# Mutating an antibody Fv against a DRBM domain-containing protein

Target, a DRBM domain-containing protein from Hydnum rufescens UP504: MSSSHPSVTKAGEHIRLLNKCLRRSKRELRWKEESIEVSAHQKSTRWQATAIVDGDPLGSGSGGQLKVAKDQAAREALIKLGIIEGPKCVTV

Starting Fv, numbered sequentially along each of its heavy (HC) and light (LC) chains: VH: QVQLLESGAELARPGASVKLSCKASGYTFPYNYIQWVRQRPGQGLEWIGAIKLSNGNARYSQKFKGKATLTADTSSSTASMQLSSLASEDSAVYYCARGRSAFAYWGQGTSVTVSS VL: DIQMTQSPSSLSASLGGKVTITCKANQDIKNYLAWYQHKPGKGPRLLIYYGDFPRSGISSRFSGSGSGRDYSFSISNLEPEDAATYYCLQSFKLPRTFGGGTKLEIK

Computed backbone of the complex, before any changes:
């Protein structure tokens, strides 16, 4: 199947789930957000984001848009919180 | 609002054991850690160990291995610490706290006094 | 184990003044550093985490700074309620380790 959706991430999906879970558990979510220029010729920008839950930096991500970076960071945080399953081979 | 309620004060003789409890109230996530910290009279805070409430996995400071045993009951959201073979140097206030990297919620402390 | 050297061990300061307390780790702790206030008869109170993030709801008079091995905590516009013992805690590696504490008296 088609499912084939396993590797597809919709923008904001993990951010919304993380916010929902943390609101229910009364945990504080904060973000560290940074941008960097990655191409001198094209002025292209990449974003870095870190999700900080109750003072614990649980996830990080990057992308060409801030929302993408934050969604990746939120996914990593959800895995560390045990809310969703990570890849089986992840060393991490 | 998350609250941590610790059990009451303990008076024990040398060689005895005591069991301290820490009940978390309010909404609890399956991925919670309870930390244990002590303060001996006139001294600073010392980390004893931590337990993950969801699976009972515990980690200890080397100084407290064999002295402290951490357990958890996830159905009641209660963590416990047993202190064994008590000696006078085990007299202290014992705190539980919730958090992994930063301990945002703390109990009120349980006094343990060991005397002959 | 990561050792935290906290300075000074005690200090006395006047109302309305400012104080700064430091913690130095014996290795890089990557901002995994928190500051706690502790008063007799109460559990410790988290003020600052991850180096310089203030906990929601604390007074803006409390601040943290630093990176790597060297961290500072400051209280401005001192009030009588600030008399307490203050501790740093590193959470980069196990075991967690506290600094030795700083007793602040307000005169």
């Amino acid at each position: 199947m088609s499912s084939s959706h396993p590797s597809v991430t919709k923008a904001g999906e993990h951010i919304r789930l993380l916010n929902k879970c943390l609101r229910r558990s009364k945990r504080e979510l904060r973000w560290k957000e940074e941008s960097i220029e990655v191409s001198a010729h094209q002025k292209s920008t990449r974003w870095q984001a870190t999700a900080i839950v109750d003072g614990d930096p649980l996830g990080s991500g990057s992308g060409g848009q801030l929302k993408v970076a934050k969604d990746q960071a939120a996914r990593e945080a959800l895995i560390k919180l045990g809310i969703i399953e990570g890849p089986k081979c992840v060393t991490v | 609002q998350v609250q941590l309620l610790e059990s009451g004060a303990e008076l024990a003789r040398p060689g005895a054991s005591v069991k301290l409890s820490c009940k978390a109230s309010g909404y609890t996530f399956p991925y919670n850690y309870i930390q244990w910290v002590r303060q001996r009279p006139g001294q600073g805070l010392e980390w004893i160990g931590a337990i993950k409430l969801s699976n009972g996995n515990a980690r200890y400071s080397q100084k407290f291995k064999g002295k402290a045993t951490l357990t958890a009951d996830t159905s009641s959201s209660t963590a416990s610490m047993q202190l064994s073979s008590l000696a006078s140097e085990d007299s202290a206030v014992y705190y539980c706290a919730r958090g992994r990297s930063a301990f945002a919620y703390w109990g009120q402390g349980t006094s343990v006094t060991v005397s002959s | 184990d990561i050792q935290m050297t906290q300075s000074p061990s005690s200090l006395s300061a006047s109302l309305g003044g400012k104080v700064t307390i430091t913690c130095k780790a014996n290795q890089d702790i990557k901002n995994y550093l928190a500051w706690y206030q502790h008063k007799p008869g109460k559990g410790p109170r988290l003020l600052i985490y991850y180096g310089d993030f203030p906990r929601s709801g604390i007074s803006s008079r409390f601040s943290g700074s630093g990176s790597g091995r060297d961290y500072s905590f400051s209280i401005s516009n001192l009030e009588p309620e600030d008399a307490a013992t203050y501790y740093c805690l590193q959470s980069f590696k196990l075991p967690r380790t506290f600094g030795g504490g700083t007793k602040l008296e307000i005169k």

All structures here are predicted, and every binding outcome is inferred from them rather than measured.

1. According to the prediction, the variant with aspartate in place of HC Tyr31 and glutamine in place of HC Asn32 binds about as well as the starting design, which remains the reference. In CDR-H1, position 31 trades packing on target Leu81 for a salt bridge to target Arg27, while position 32 loses its hydrogen bond to that arginine. Gain and loss may cancel.

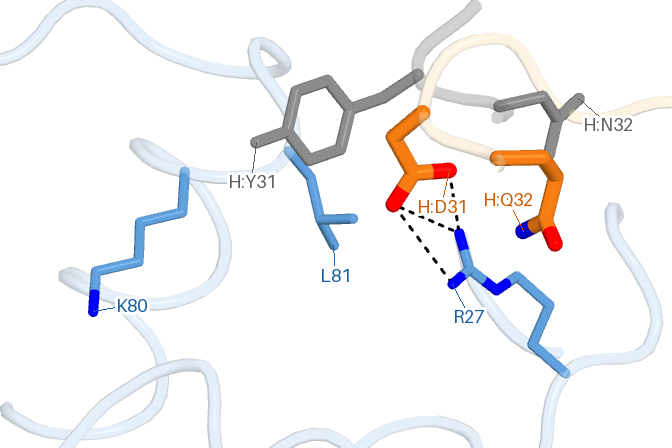
Aspartate in place of HC Tyr31 and glutamine in place of HC Asn32, with old side chains gray, new ones orange, and target Arg27, Lys80 and Leu81 blue. Each close-up shows one of several predicted models, with close polar atoms joined by dashes; only those that persist from model to model count as bonds in the text.

2. Predicted effect of tyrosine in place of HC Ala102 on target engagement: reduced relative to the reference. The CDR-H3 alanine rests against target Gly55, whereas the variant cannot be placed reliably on the target. A ring may be too bulky so close to the target backbone.

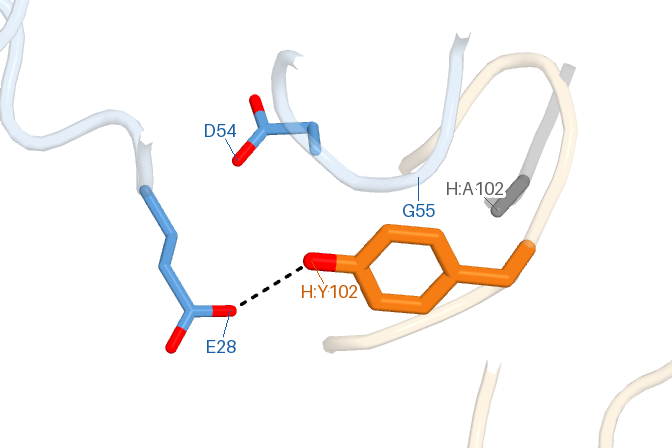
Tyrosine in place of HC Ala102, with target Glu28, Asp54 and Gly55.

3. Change: asparagine in place of HC Lys52 and glycine in place of HC Arg100. Expected hold on the target: looser. The CDR-H2 lysine has no persistent contact, while the CDR-H3 arginine forms a salt bridge with target Asp56. The variant has no dependable binding geometry. Losing the charge pair is a plausible cause, but neither mutation is tested alone.

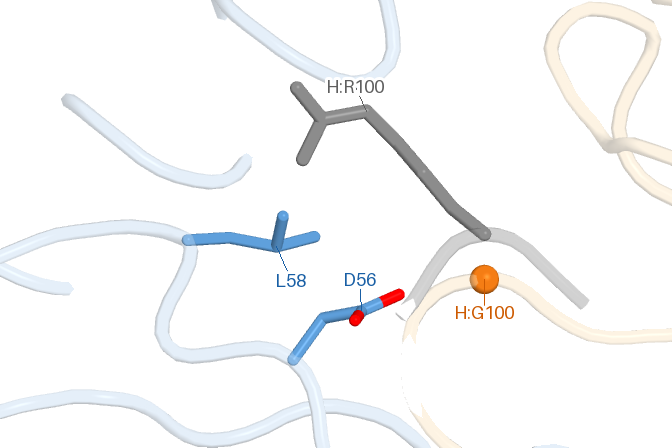
Glycine in place of HC Arg100, with target Asp56 and Leu58.

4. The variant with serine in place of HC Pro30 and tyrosine in place of LC Phe53 is predicted to bind better than the reference. HC Ser30 hydrogen-bonds to the backbone of target Leu81, where proline has no lasting contact. In CDR-L2, either ring lies against target Arg30 and Ile52. Hydrogen bonds also appear from HC Tyr31 to target Asp56, and from HC Arg98 and Tyr105 to the target backbone at Ser25 and Lys26. The mutations share the credit, and both enter the reference.

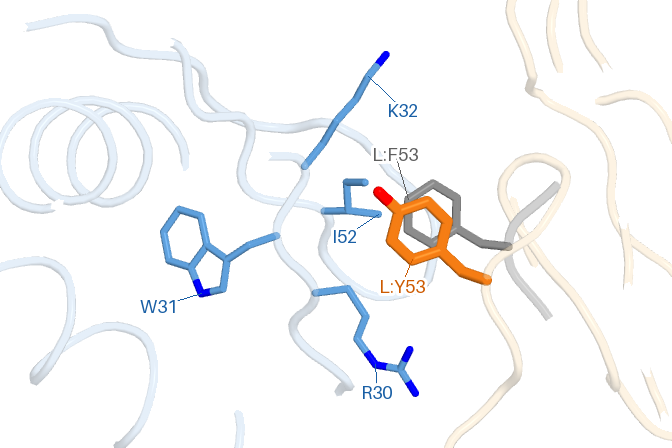
Tyrosine in place of LC Phe53, with target Arg30, Trp31, Lys32 and Ile52.

5. With leucine in place of HC Arg100 and glutamine in place of LC Tyr50, modelled target engagement is reduced. The arginine only grazes target Asp56 in this reference, and leucine makes a backbone hydrogen bond there. LC position 50 loses its packing on target Ile52 and Pro57. Contacts form elsewhere around target Asp54 to Asp56, but hydrogen bonds to target Ser25, Lys26 and Arg27 disappear. The losses seem to outweigh the gains.

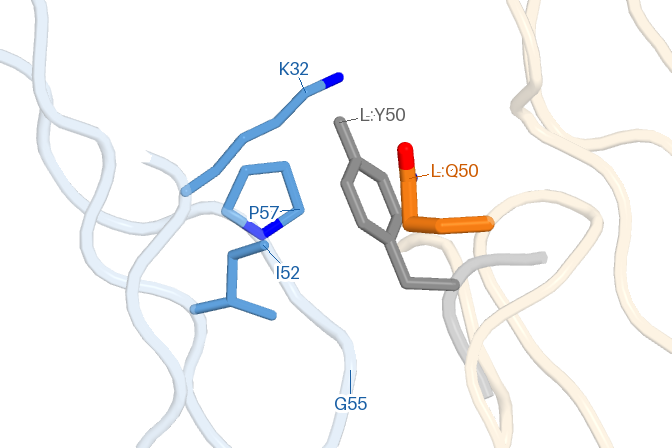
Glutamine in place of LC Tyr50, with target Lys32, Ile52, Gly55 and Pro57.

6. Change: aspartate in place of HC Asn32 and glutamine in place of LC Tyr50. Predicted hold on the target: tighter. Where asparagine only brushes target Arg27, aspartate forms a salt bridge, which may also offset the nearby positive charge of HC Arg98. LC Gln50 keeps the contact with target Pro57 but releases Ile52, and HC Phe29 shifts from target Cys21 to Leu22 and Leu81. This step does not separate the mutations, and both carry forward.

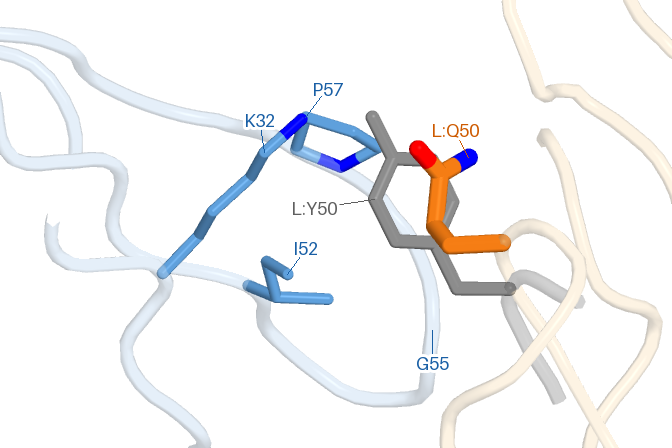
Glutamine in place of LC Tyr50, with target Lys32, Ile52, Gly55 and Pro57.

7. According to the prediction, the variant with asparagine in place of LC Tyr49 binds far worse than the reference. This framework tyrosine hydrogen-bonds to target Glu28 and lies against Glu28, Ile52 and Gly55. Asparagine is probably too short to span that surface, and the variant finds no convincing placement.

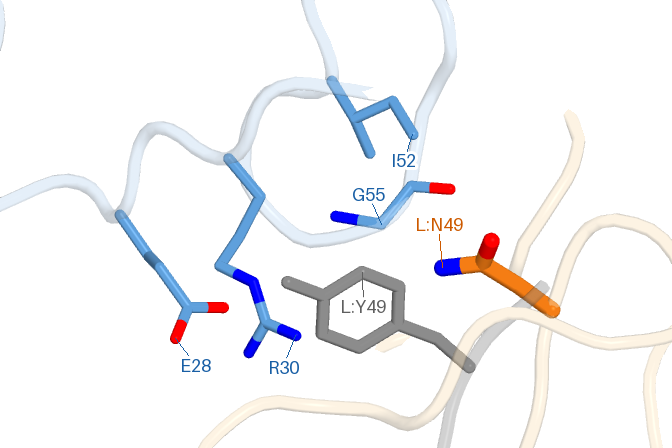
Asparagine in place of LC Tyr49, with target Glu28, Arg30, Ile52 and Gly55.

8. Computed effect of valine in place of LC Gln50 on target engagement: reduced. The side chain's contact moves from target Pro57 to Ile52, and LC Tyr49 gains packing on target Arg30. A hydrophobic contact with Ile52 apparently does not replace what glutamine provides beside the proline.

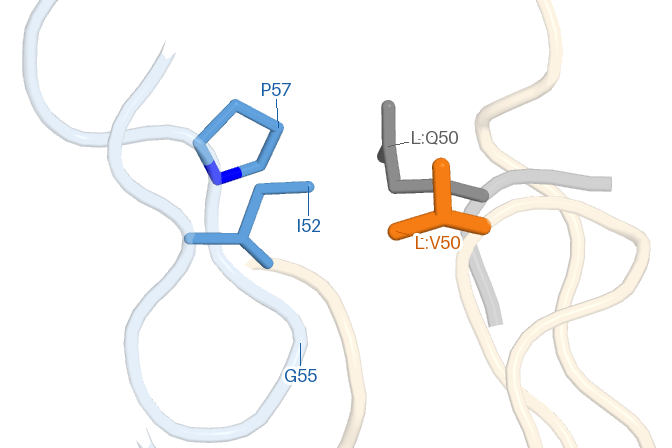
Valine in place of LC Gln50, with target Ile52, Gly55 and Pro57.

9. Change: tryptophan in place of HC Tyr31. Expected hold on the target: about the same, so tyrosine stays. Both residues hydrogen-bond to target Asp56 and touch Leu58, while tryptophan exchanges packing on target Asp56 and Leu81 for Lys80. HC Arg100 also recovers its salt bridge. Either aromatic hydrogen-bond donor seems to suit this site.

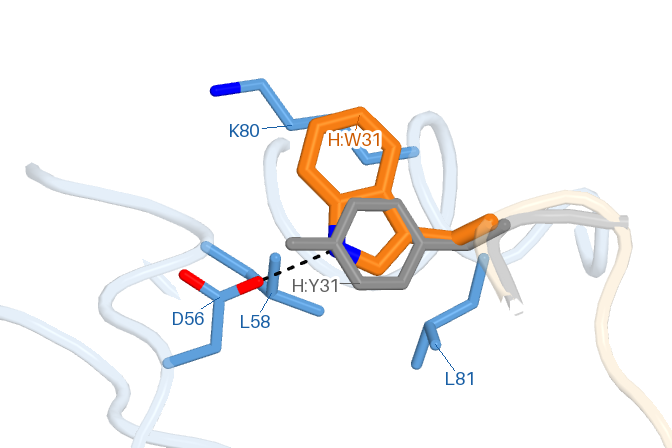
Tryptophan in place of HC Tyr31, with target Asp56, Leu58, Lys80 and Leu81.

10. The variant with tyrosine in place of LC Leu94 is predicted to bind better, and becomes the reference. Neither residue at this CDR-L3 position makes sustained contact with the target. Elsewhere, HC Arg100 gains its salt bridge to target Asp56, and HC Tyr105 a hydrogen bond to the backbone of target Lys26. The effect may be indirect, as local contacts do not explain it.

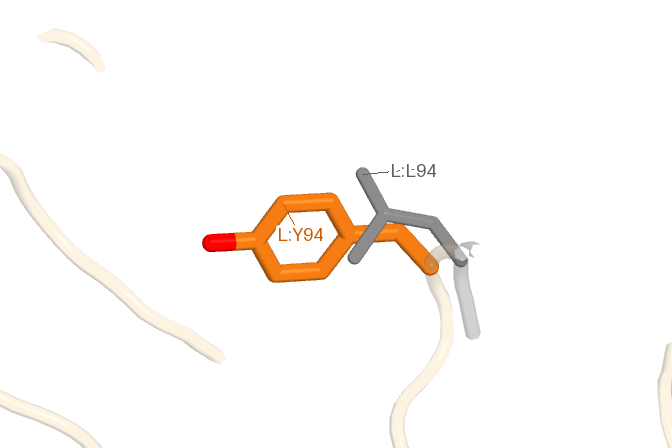
Tyrosine in place of LC Leu94, with no target residue near enough to draw.

11. With tyrosine in place of HC Phe29 and valine in place of LC Gln50, predicted target engagement is reduced. HC Tyr29 retains packing on target Ser25, Arg27, Leu81 and Ile83, adds Leu22, and hydrogen-bonds to Ser25 and the Cys21 backbone. Valine again trades target Pro57 for Ile52. Since valine alone is unfavorable in step 8, it may account for the result, leaving the tyrosine's own effect unresolved.

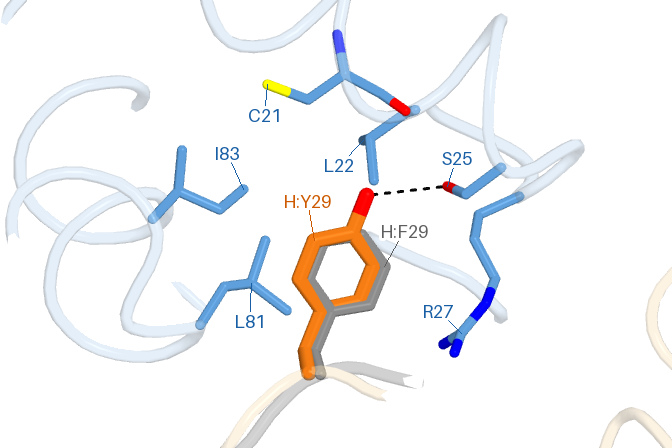
Tyrosine in place of HC Phe29, with target Cys21, Leu22, Ser25, Arg27, Leu81 and Ile83.

12. Change: alanine in place of LC Ser56. Modelled hold on the target: looser. This CDR-L2 position keeps its backbone hydrogen bond to target Glu28, and alanine adds packing there. The contacts do not account for the decline.

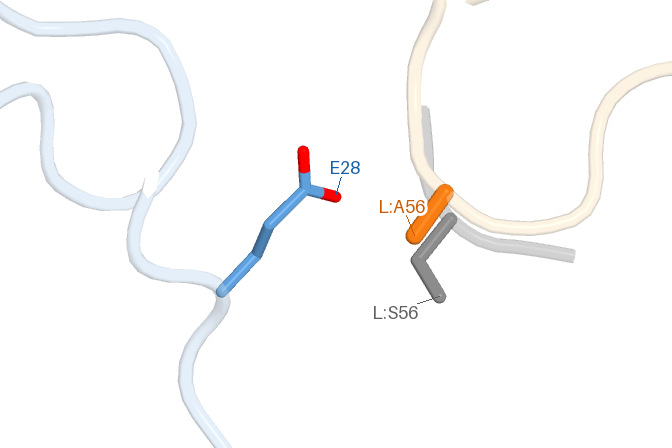
Alanine in place of LC Ser56, with target Glu28.

13. According to the prediction, the variant with lysine in place of HC Tyr31 binds worse than the reference. Lysine lies along target Lys80, Leu81 and Gly82, giving up tyrosine's contacts with target Asp56 and Leu58. The HC Arg100 salt bridge also goes, as do hydrogen bonds to target Lys26 and Arg27. A flexible cation seems a poor substitute for the ring, even near an acid.

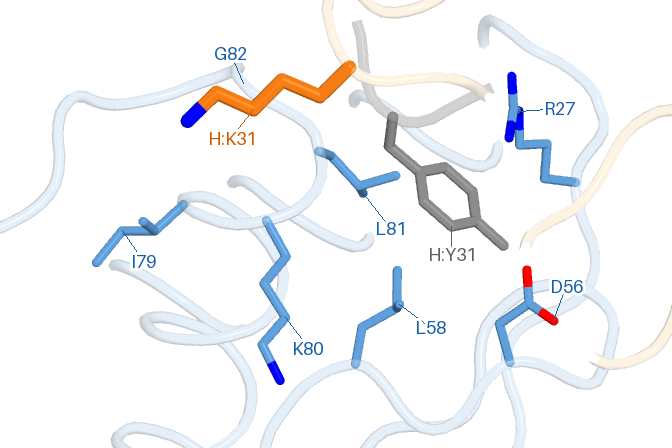
Lysine in place of HC Tyr31, with target residues including Asp56, Leu58, Lys80, Leu81 and Gly82.

14. Computed effect of methionine in place of HC Ser101 and glycine in place of LC Ser56: reduced target engagement. Methionine reaches target Pro57 but, lacking a hydroxyl, hydrogen-bonds to target Asp56 only through backbone. Neighboring HC Arg100 loses its salt bridge, while LC Gly56 keeps the backbone bond to target Glu28. Disruption around Asp56 may be responsible, though glycine could contribute.

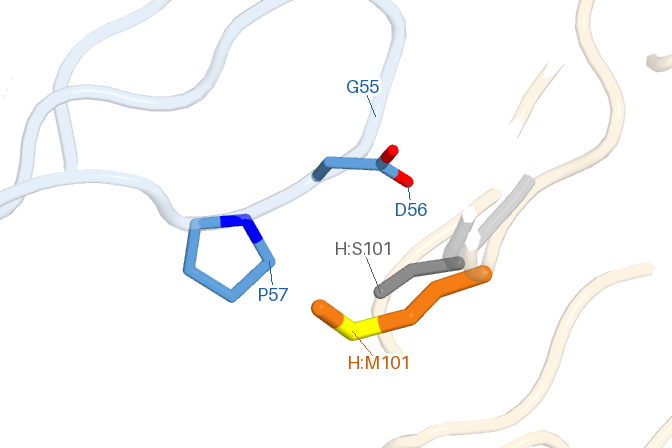
Methionine in place of HC Ser101, with target Gly55, Asp56 and Pro57.

15. Change: tyrosine in place of LC Gln50. Predicted hold on the target: far looser. The restored tyrosine touches target Ile52 but not Pro57, although it reaches both in the starting design. HC Ser101 and Ala102 lose packing on target Asp56 and Gly55, and HC Tyr27 loses its backbone bond to target Arg27. New contacts at target Lys26 and Arg27 do not compensate. In this background, the ring may push CDR-H3 out of position.

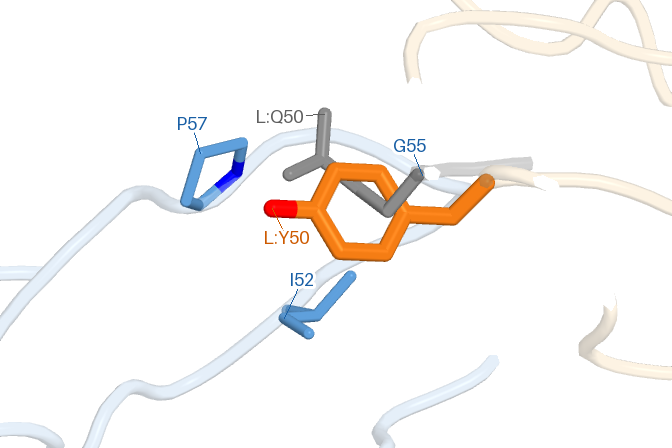
Tyrosine in place of LC Gln50, with target Ile52, Gly55 and Pro57.

The best design overall is the reference from step 10: VH: QVQLLESGAELARPGASVKLSCKASGYTFSYDYIQWVRQRPGQGLEWIGAIKLSNGNARYSQKFKGKATLTADTSSSTASMQLSSLASEDSAVYYCARGRSAFAYWGQGTSVTVSS VL: DIQMTQSPSSLSASLGGKVTITCKANQDIKNYLAWYQHKPGKGPRLLIYQGDYPRSGISSRFSGSGSGRDYSFSISNLEPEDAATYYCLQSFKYPRTFGGGTKLEIK

It carries HC Ser30 and Asp32 with LC Gln50, Tyr53 and Tyr94. It is predicted to bind far better than the start, with moderate confidence in the modelled interface.

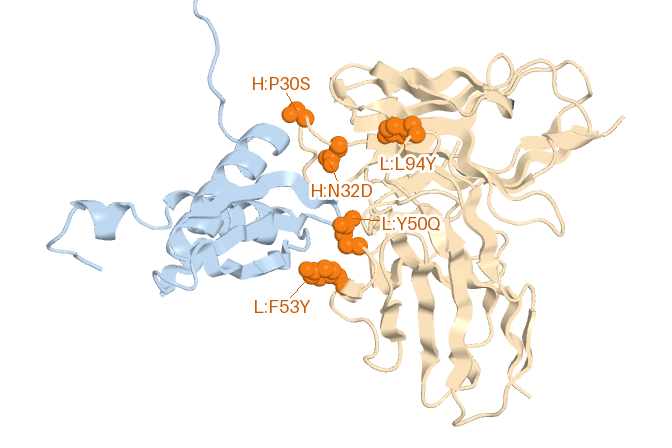
The whole final complex, with the target pale blue, the binder pale orange and side chains that differ from the start as orange spheres.

Around target Arg27 and Leu81, the predictions favor a CDR-H1 that combines aromatic packing with polar partners: phenylalanine at HC 29, and tyrosine or tryptophan at HC 31 reaching to target Asp56. A small hydrogen-bonding residue at HC 30 and an acid at HC 32 also look useful, though each is supported only as half of a pair. At target Gly55 and Asp56, the favored arrangement is arginine at HC 100, serine at HC 101 and a small residue at HC 102.

On the LC, the predictions favor tyrosine at 49 across target Glu28 and Ile52, glutamine at 50 beside target Pro57, an aromatic ring at 53 against target Arg30 and, for unclear reasons, serine at 56 and tyrosine at 94. They argue most strongly against asparagine at LC 49 and a return to tyrosine at LC 50, and also against valine at LC 50, lysine at HC 31, a bulky ring at HC 102 and mutations that strip target Asp56 of its side-chain partners.